Engineer: The target is a carbon-nitrogen hydrolase family protein from Hyphomonadaceae.

Target sequence: MRVAAAQTVEFVGEVEKASVHAINLVERSKEAGSSLICFPEGYLQGYIASVVHIERFALSIDAPEIQDFLSRLPENSPTVVLGFIEALGGGFSNCAAIIQNRQITGCYRKTHLLARENMFMAGEAYPVFEADGLRFGVNICYDANFPEAAQSIRDQGAKLLVCCANNMLPRTIAEKWKNRHNSIRGQRCRETGLWLLSSDVTGCRDECVAWGPTSLLDPSGRVVQQLPLDEPGLLLAEVTV

Starting binder: NDDEDISDEELDFIMFNLLLYAFYLRNKGIINKDSDPDEAVSQIIKKVAPEYADSKRVRKEFKETYIEYIMR

This is the structural model for those sequences.
């Protein structure tokens, strides 16, 4: 099965710009024959874990901005895994929307929150979804550091783990973890036999920097394919099951 | 809370979370280079990883990192 993953700059508070860019990447992934494309954590609004940003830019699934985005997706689009900040019944979630046939057919909500992410309601499950006969689950960034997150997805019969990440981190932390993200993700693959497709950000914001990585890892934890760390782009790869 | 049972991988996760919160507090102006490092470290550990509040290993490792990266 052909898969795609976006490596993007952040469009902070720029939902229309993020939407247009996502639509262009969905079109390119469709033309390449992909069954799935994934986007970074908090992609639609840019991921700033602050109450001010989240209250200003969080969107419900019924919001006009979300419905407009769905309506603009190409006919016969691949399954889209879209990171966004969700407004939900008096609270907020760090979400990944599963989009099929221009509809949100499911959501995953980040289960393992960092201390600075305490304004979010944590998810309570690891749902599994399907794209062209391949079962997959989702981790959002920090979730992948917890073996039980990948284990639950494996136990439900998934073959692919989609990791939506945003490693726009203070420079000292970014330098320390630059080469550790794929090591940890590789360990999850070895433990479960899952393939792992990650989507991440690149660029700078204030004192923060991001270098992805956006990669496909095989069940042995090897990096099969990866985008250059410092460039936006679209990863096109193949999962063999 | 036995320090002897903390793996190196677990310690890395704890340090990642603690440091990220320390940078958050500094960006908010809640802590700075003049803050008491012992008090700041204790408060951050209690907030972020309260199960390690009495861990000498976690406190030592985080204090060294805090002084190096936050108080610069």
């Amino acid at each position: 099965m052909r898969v795609a993953a976006a490596q993007t700059v952040e469009f902070v508070g720029e939902v229309e710009k993020a939407s247009v860019h996502a639509i262009n990447l969905v079109e390119r992934s469709k033309e390449a024959g992909s069954s799935l494309i994934c986007f970074p954590e908090g992609y639609l609004q840019g991921y700033i874990a602050s109450v001010v940003h989240i209250e200003r830019f969080a969107l419900s699934i019924d919001a006009p901005e979300i419905q407009d985005f769905l309506s603009r997706l190409p006919e016969n689009s691949p399954t889209v895994v879209l990171g966004f900040i969700e407004a939900l019944g008096g609270g907020f979630s760090n979400c990944a929307a599963i989009i099929q046939n221009r509809q949100i057919t499911g959501c995953y909500r980040k289960t393992h929150l960092l201390a600075r992410e305490n304004m979010f309601m944590a998810g309570e499950a690891y749902p599994v979804f399907e794209a062209d006969g391949l079962r997959f689950g989702v981790n959002i960034c920090y979730d992948a550091n917890f073996p039980e997150a990948a284990q639950s997805i494996r136990d439900q019969g998934a073959k692919l783990l989609v990791c939506c990440a945003n490693n726009m981190l203070p420079r000292t932390i970014a330098e320390k973890w630059k080469n550790r993200h794929n090591s940890i993700r590789g360990q999850r693959c070895r433990e479960t036999g899952l393939w792992l497709l990650s989507s991440d950000v690149t660029g700078c914001r204030d004192e923060c920097v991001a270098w992805g990585p956006t990669s496909l890892l095989d069940p042995s934890g090897r990096v099969v394919q990866q985008l250059p760390l410092d460039e936006p782009g679209l990863l096109l790869a193949e999962v063999t099951v | 809370n036995d320090d002897e049972d903390i793996s190196d991988e677990e310690l890395d996760f704890i340090m990642f979370n603690l440091l990220l919160y320390a940078f958050y507090l500094r960006n908010k102006g809640i802590i700075n280079k003049d803050s008491d490092p012992d008090e700041a470290v204790s408060q951050i550990i209690k907030k972020v990883a309260p199960e390690y509040a009495d861990s000498k290993r976690v406190r030592k490792e985080f204090k060294e990192t805090y002084i190096e990266y936050i108080m610069r």

Analyst: Every structure and outcome here is predicted, and none comes from a measurement.

Engineer: What does the replacement D2N do to the binder?

Analyst: It is predicted to be harmless, with no real gain. It removes a negative charge from a loop, but neither version can be placed reliably on the target. The start remains the current lead.

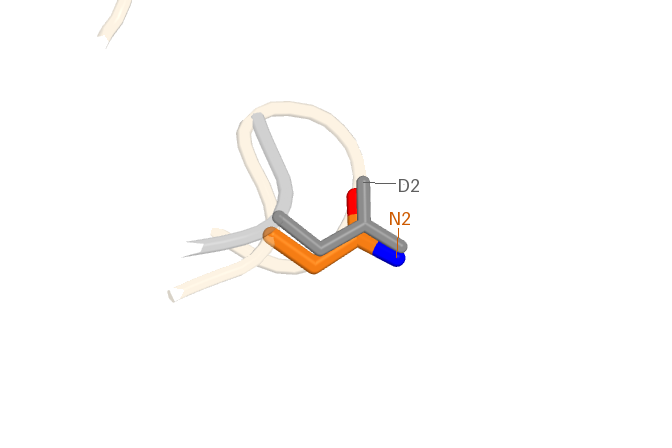
D2N, with the old binder laid onto the new pose, the old side chain gray and the new orange; target residues, blue elsewhere, are too distant to draw. Dashes in these pictures mark polar contacts in a single prediction; a bond that most other predictions lack is treated as absent in the text.

Engineer: And L19Y, in helix 1?

Analyst: The prediction is neutral. An aromatic ring replaces leucine, and the binding position stays uncertain, so L19 is kept.

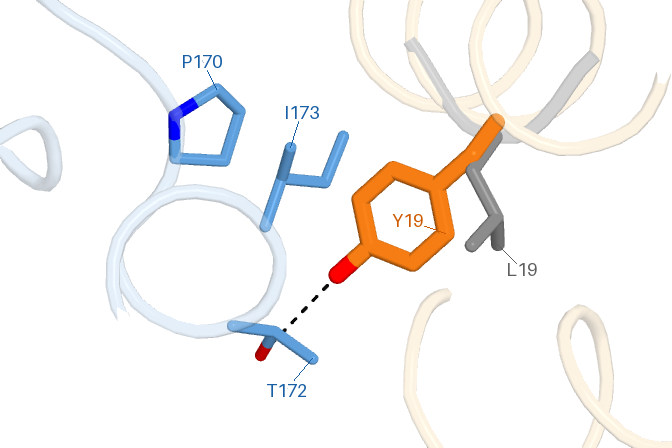
L19Y beside target P170, T172 and I173.

Engineer: What about E9D, in the same helix?

Analyst: It comes out harmless but is not adopted. The acid gets shorter, with no dependable contacts to compare.

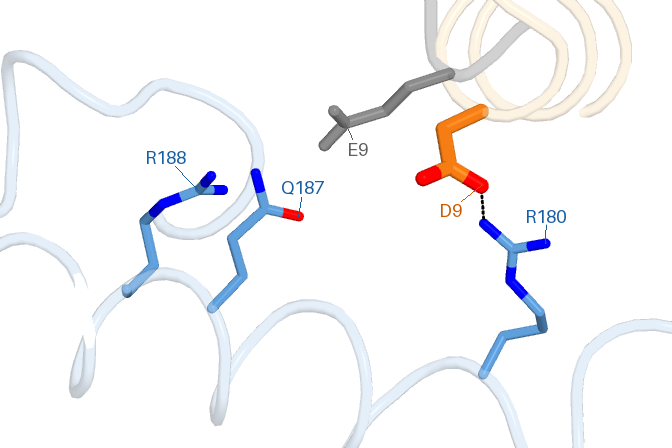
E9D with target R180, Q187 and R188.

Engineer: How do N27S in helix 1 and Y69H in helix 3 fare together?

Analyst: They make little predicted difference. Both side chains shrink, and the binder still has no settled site, so the start stands.

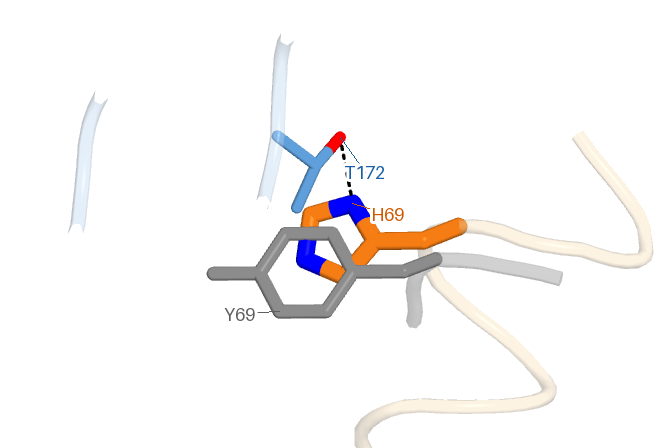
Y69H near target T172.

Engineer: What comes of Y21F in helix 1 with A49R in a loop?

Analyst: The pair is predicted to be very helpful. The binder now takes a definite position, with F21 against target A115 and R49 against target F146. Losing the hydroxyl may suit the nonpolar alanine, and arginine can lie along an aromatic ring, but this round cannot divide the credit. Both carry forward in the current lead.

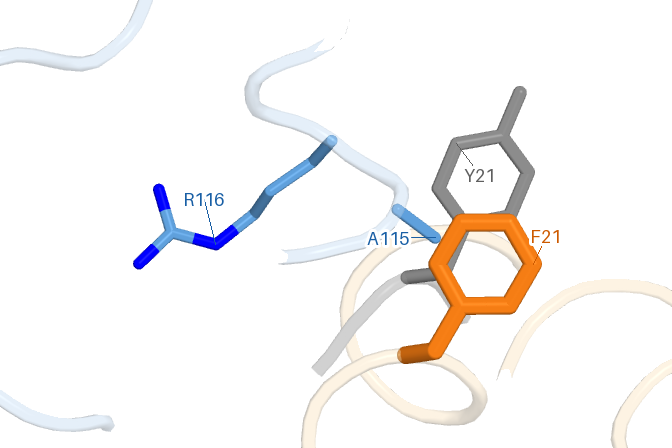
Y21F beside target A115 and R116.

Engineer: From there, what about F16E and F21Y in helix 1?

Analyst: They are predicted to be very harmful. Binder F16 sits among target L169, I173, W177 and H181, while F21 meets target A115, and the variant has no reliable placement. Putting an acid in that largely nonpolar patch is probably costly, though the restored hydroxyl may contribute.

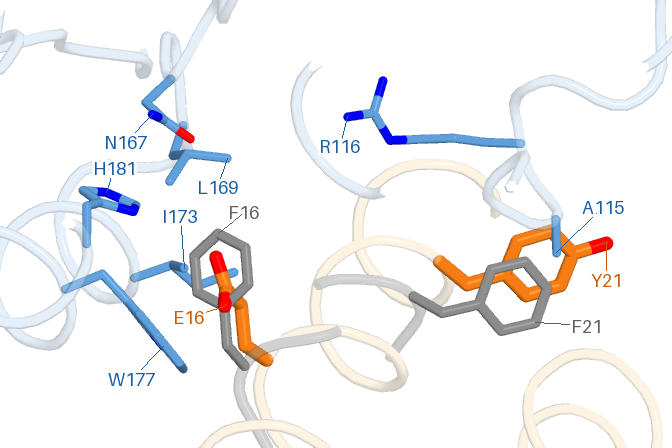
F16E and F21Y with target A115, L169, I173, W177 and H181.

Engineer: And F16Y alone?

Analyst: Severe harm is predicted. One added hydroxyl turns the fit around target L169 and W177 into an uncertain placement, suggesting that the patch lacks room or a partner for a polar group.

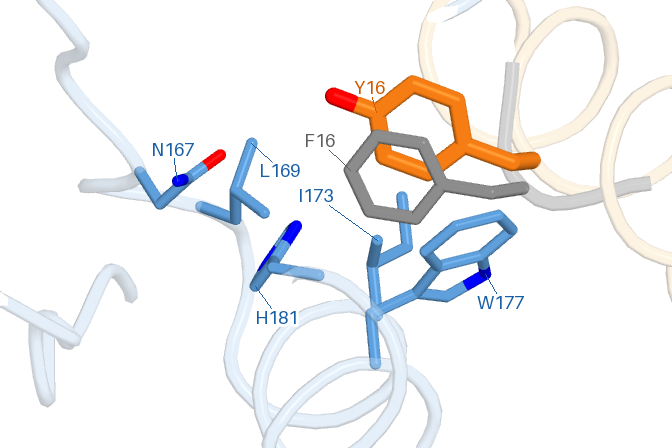
F16Y among target N167, L169, I173, W177 and H181.

Engineer: What happens with E10Y and N17R, both in helix 1?

Analyst: This round is predicted to be strongly harmful. In the current lead, E10 forms a salt bridge with target R188 and N17 rests on target Y142. The variant no longer docks convincingly, perhaps through losing the bridge, crowding the target tyrosine, or both.

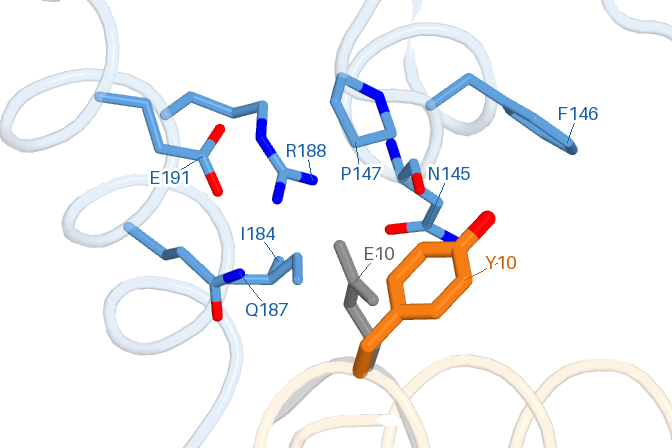
E10Y, with the variant laid onto the earlier design's pose, near target I184, R188 and E191.

Engineer: How about L20F in helix 1 with V48L in helix 2?

Analyst: The predicted effect is very harmful. Binder L20 nestles against target L169, P170 and I173, while V48 grazes target A115 and Y142. With both enlarged, no clear binding position remains. Crowding is plausible, but neither replacement is isolated.

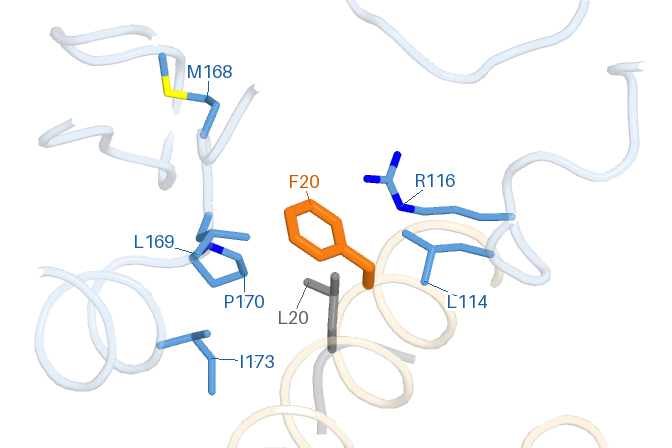
L20F beside target L169, P170 and I173.

Engineer: What does R49Y do in the loop?

Analyst: It is predicted to be highly harmful. The arginine lies against target F146, and with tyrosine the placement becomes doubtful. Arginine's flexible reach or charge may offer something a rigid ring cannot.

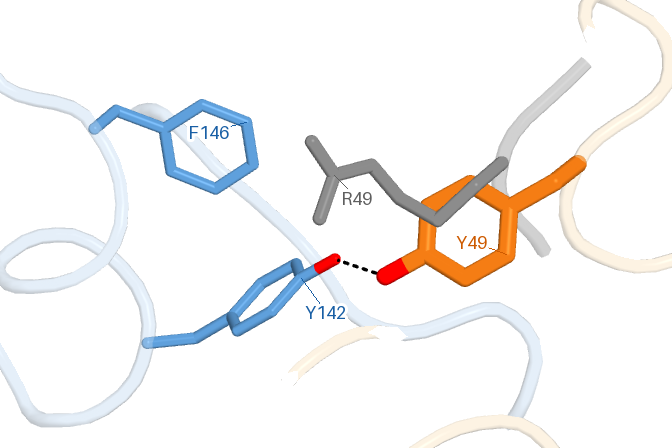
R49Y with target Y142 and F146.

Engineer: And Y69D, in helix 3?

Analyst: That is very harmful in the prediction. Binder Y69 leans on target K176 and hydrogen-bonds to it, whereas the variant finds no dependable position. Aspartate could pair with lysine in principle, but probably lacks the reach and packing surface. The neutral round containing Y69H had no clear interface to lose.

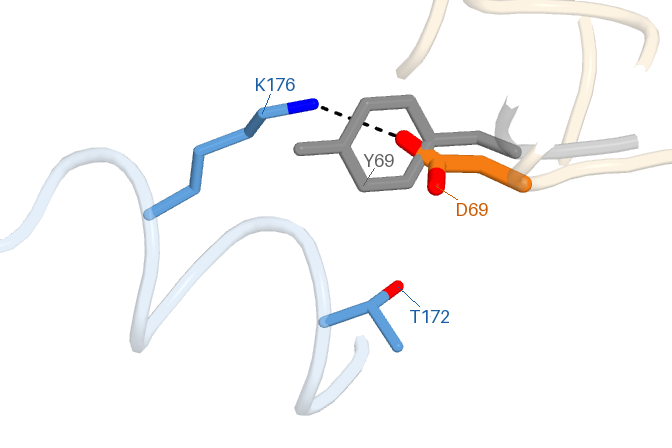
Y69D near target T172 and K176.

Engineer: What about T65Y, in that same helix?

Analyst: It is predicted to be helpful. Threonine makes no lasting contact, while tyrosine packs against target K176 and W177. The larger ring seems to span a gap and extend the interface. T65Y joins Y21F and A49R in the current lead.

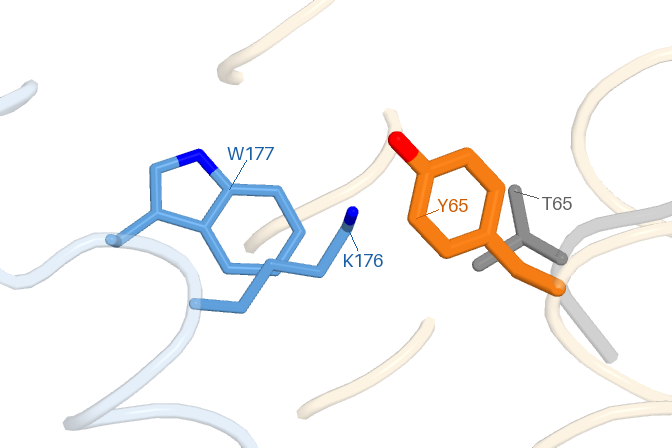
T65Y beside target K176 and W177.

Engineer: How do M15V and F21A fare in helix 1?

Analyst: Together they are predicted to be harmful. Binder M15 brushes target W177, but valine has no steady contact, and A21 only skims target A115, where F21 packs. Binder F13 gains target N145, and Y24 gains target A115 and a hydrogen bond to target N118. However, binder E9 loses its salt bridge to target R190, and L20 leaves target P170 and I173. The smaller side chains may let the helix shift unfavorably.

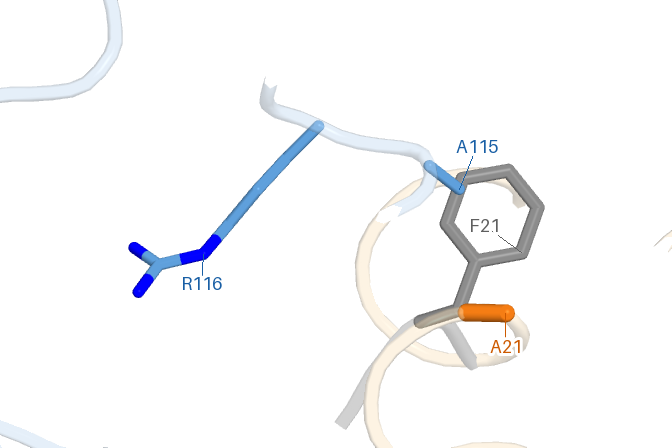
F21A with target A115 and R116.

Engineer: And F13M with F16L, along that helix?

Analyst: The pair comes out harmful. Binder F13 contacts target W177, R180, H181 and I184, whereas methionine keeps only I184 and adds N145. Binder L16 holds target L169 and W177 but gives up I173 and H181. Binder D12 rearranges around target W177 and R180, M15 settles on that tryptophan, and E9 loses its bridge to target R190. Hydrophobicity alone seems insufficient, with ring shape probably mattering at one or both positions.

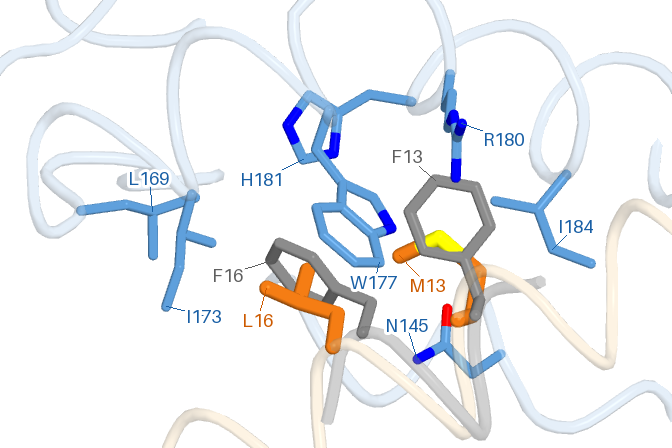
F13M and F16L among target L169, I173, W177, H181 and I184.

Engineer: What does E10K do?

Analyst: It is predicted to be very harmful. Binder E10 bridges to target R188, despite lying near the like-charged target E191. With lysine the docking becomes uncertain, suggesting that pairing with the arginine matters more than relieving repulsion between the acids.

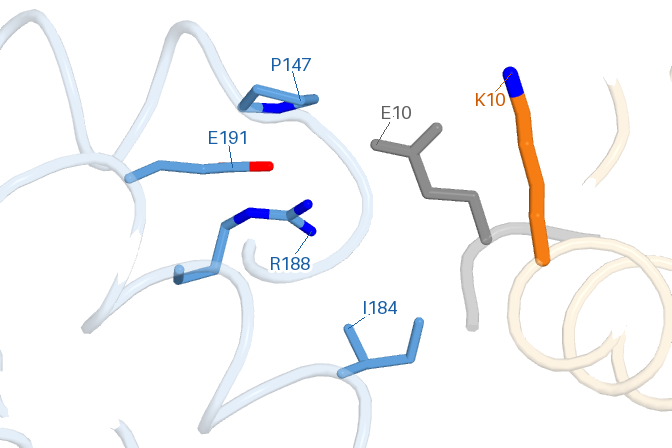
E10K near target P147, I184, R188 and E191.

Engineer: And E10R?

Analyst: Arginine is also predicted to be strongly harmful. The bridge to target R188 goes, and no stable contact replaces it. Binder E9, F13 and L20 also lose target I184, W177 and P170, respectively. Every variant at position 10 fits a preference for an acid.

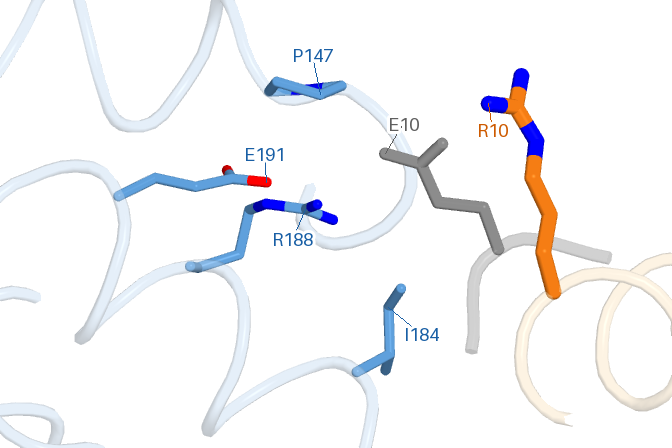
E10R near target P147, I184, R188 and E191.

Engineer: What about Y24E in helix 1 with V48Y in helix 2?

Analyst: The prediction is for substantial harm. Binder residue 24 still meets target R116, and residue 48 still only grazes target A115 and Y142. Elsewhere, binder F13 trades target W177 and R180 for A144 and N145, R49 gains a hydrogen bond to target N145, and E9 leaves target I184. The local contacts do not explain the result, though a shifted helix might.

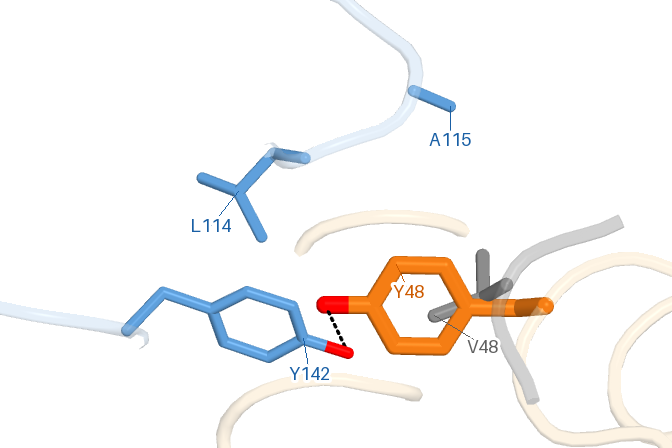
V48Y beside target L114, A115 and Y142.

Engineer: How does L19F fare, in helix 1?

Analyst: It is predicted to be very harmful. Binder L19 fits against target I173 and W177, and phenylalanine leaves the placement unresolved, possibly because the ring is too bulky. L19Y was neutral, but in a binder with no defined fit to disrupt.

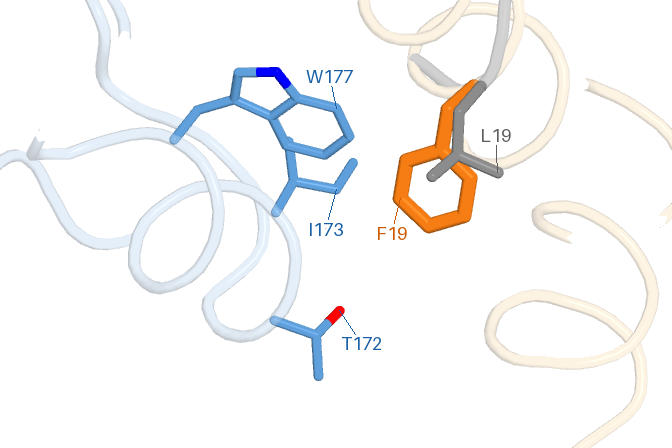
L19F with target T172, I173 and W177.

Engineer: Which design is best overall?

Analyst: The one carrying Y21F, A49R and T65Y. It is predicted to be far better than the start, with a confidently modelled interface.

Final binder: NDDEDISDEELDFIMFNLLLFAFYLRNKGIINKDSDPDEAVSQIIKKVRPEYADSKRVRKEFKEYYIEYIMR

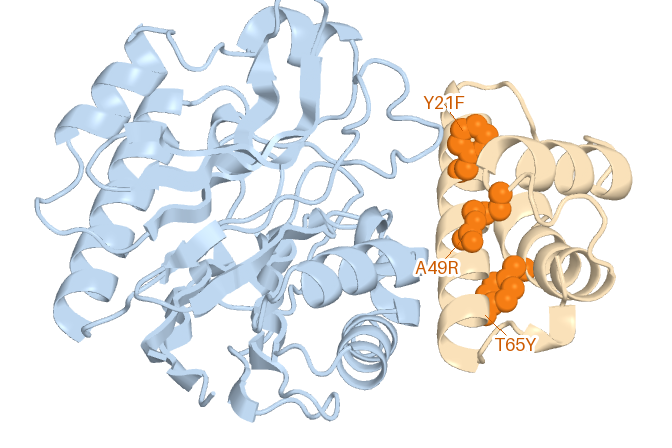
The whole final complex, with the target pale blue, the binder pale orange and side chains that differ from the start as orange spheres.

Engineer: What does this target want from a binder?

Analyst: The predictions favor a helix presenting a closely fitted nonpolar face to target L169, P170, I173, W177, H181 and I184. On the binder, that means phenylalanines at 13 and 16 and leucines at 19 and 20, with F23 alongside. Acids border this face, with binder E9, E10 and D12 pairing with target R190, R188 and R180, respectively.

Around that core, the predictions favor binder F21 on target A115, R49 on target F146, and tyrosines at 65 and 69 on target K176, with Y65 also reaching target W177. Single replacements support the choices at binder positions 10, 16, 19, 49, 65 and 69, while the others rest on paired changes or contacts alone.

They disfavor a positive charge at 10, a polar group at 16, a ring at 19, tyrosine at 49 and aspartate at 69. More tentatively, they argue against giving up the rings at 13, 21 and 24 or adding bulk at 20 and 48.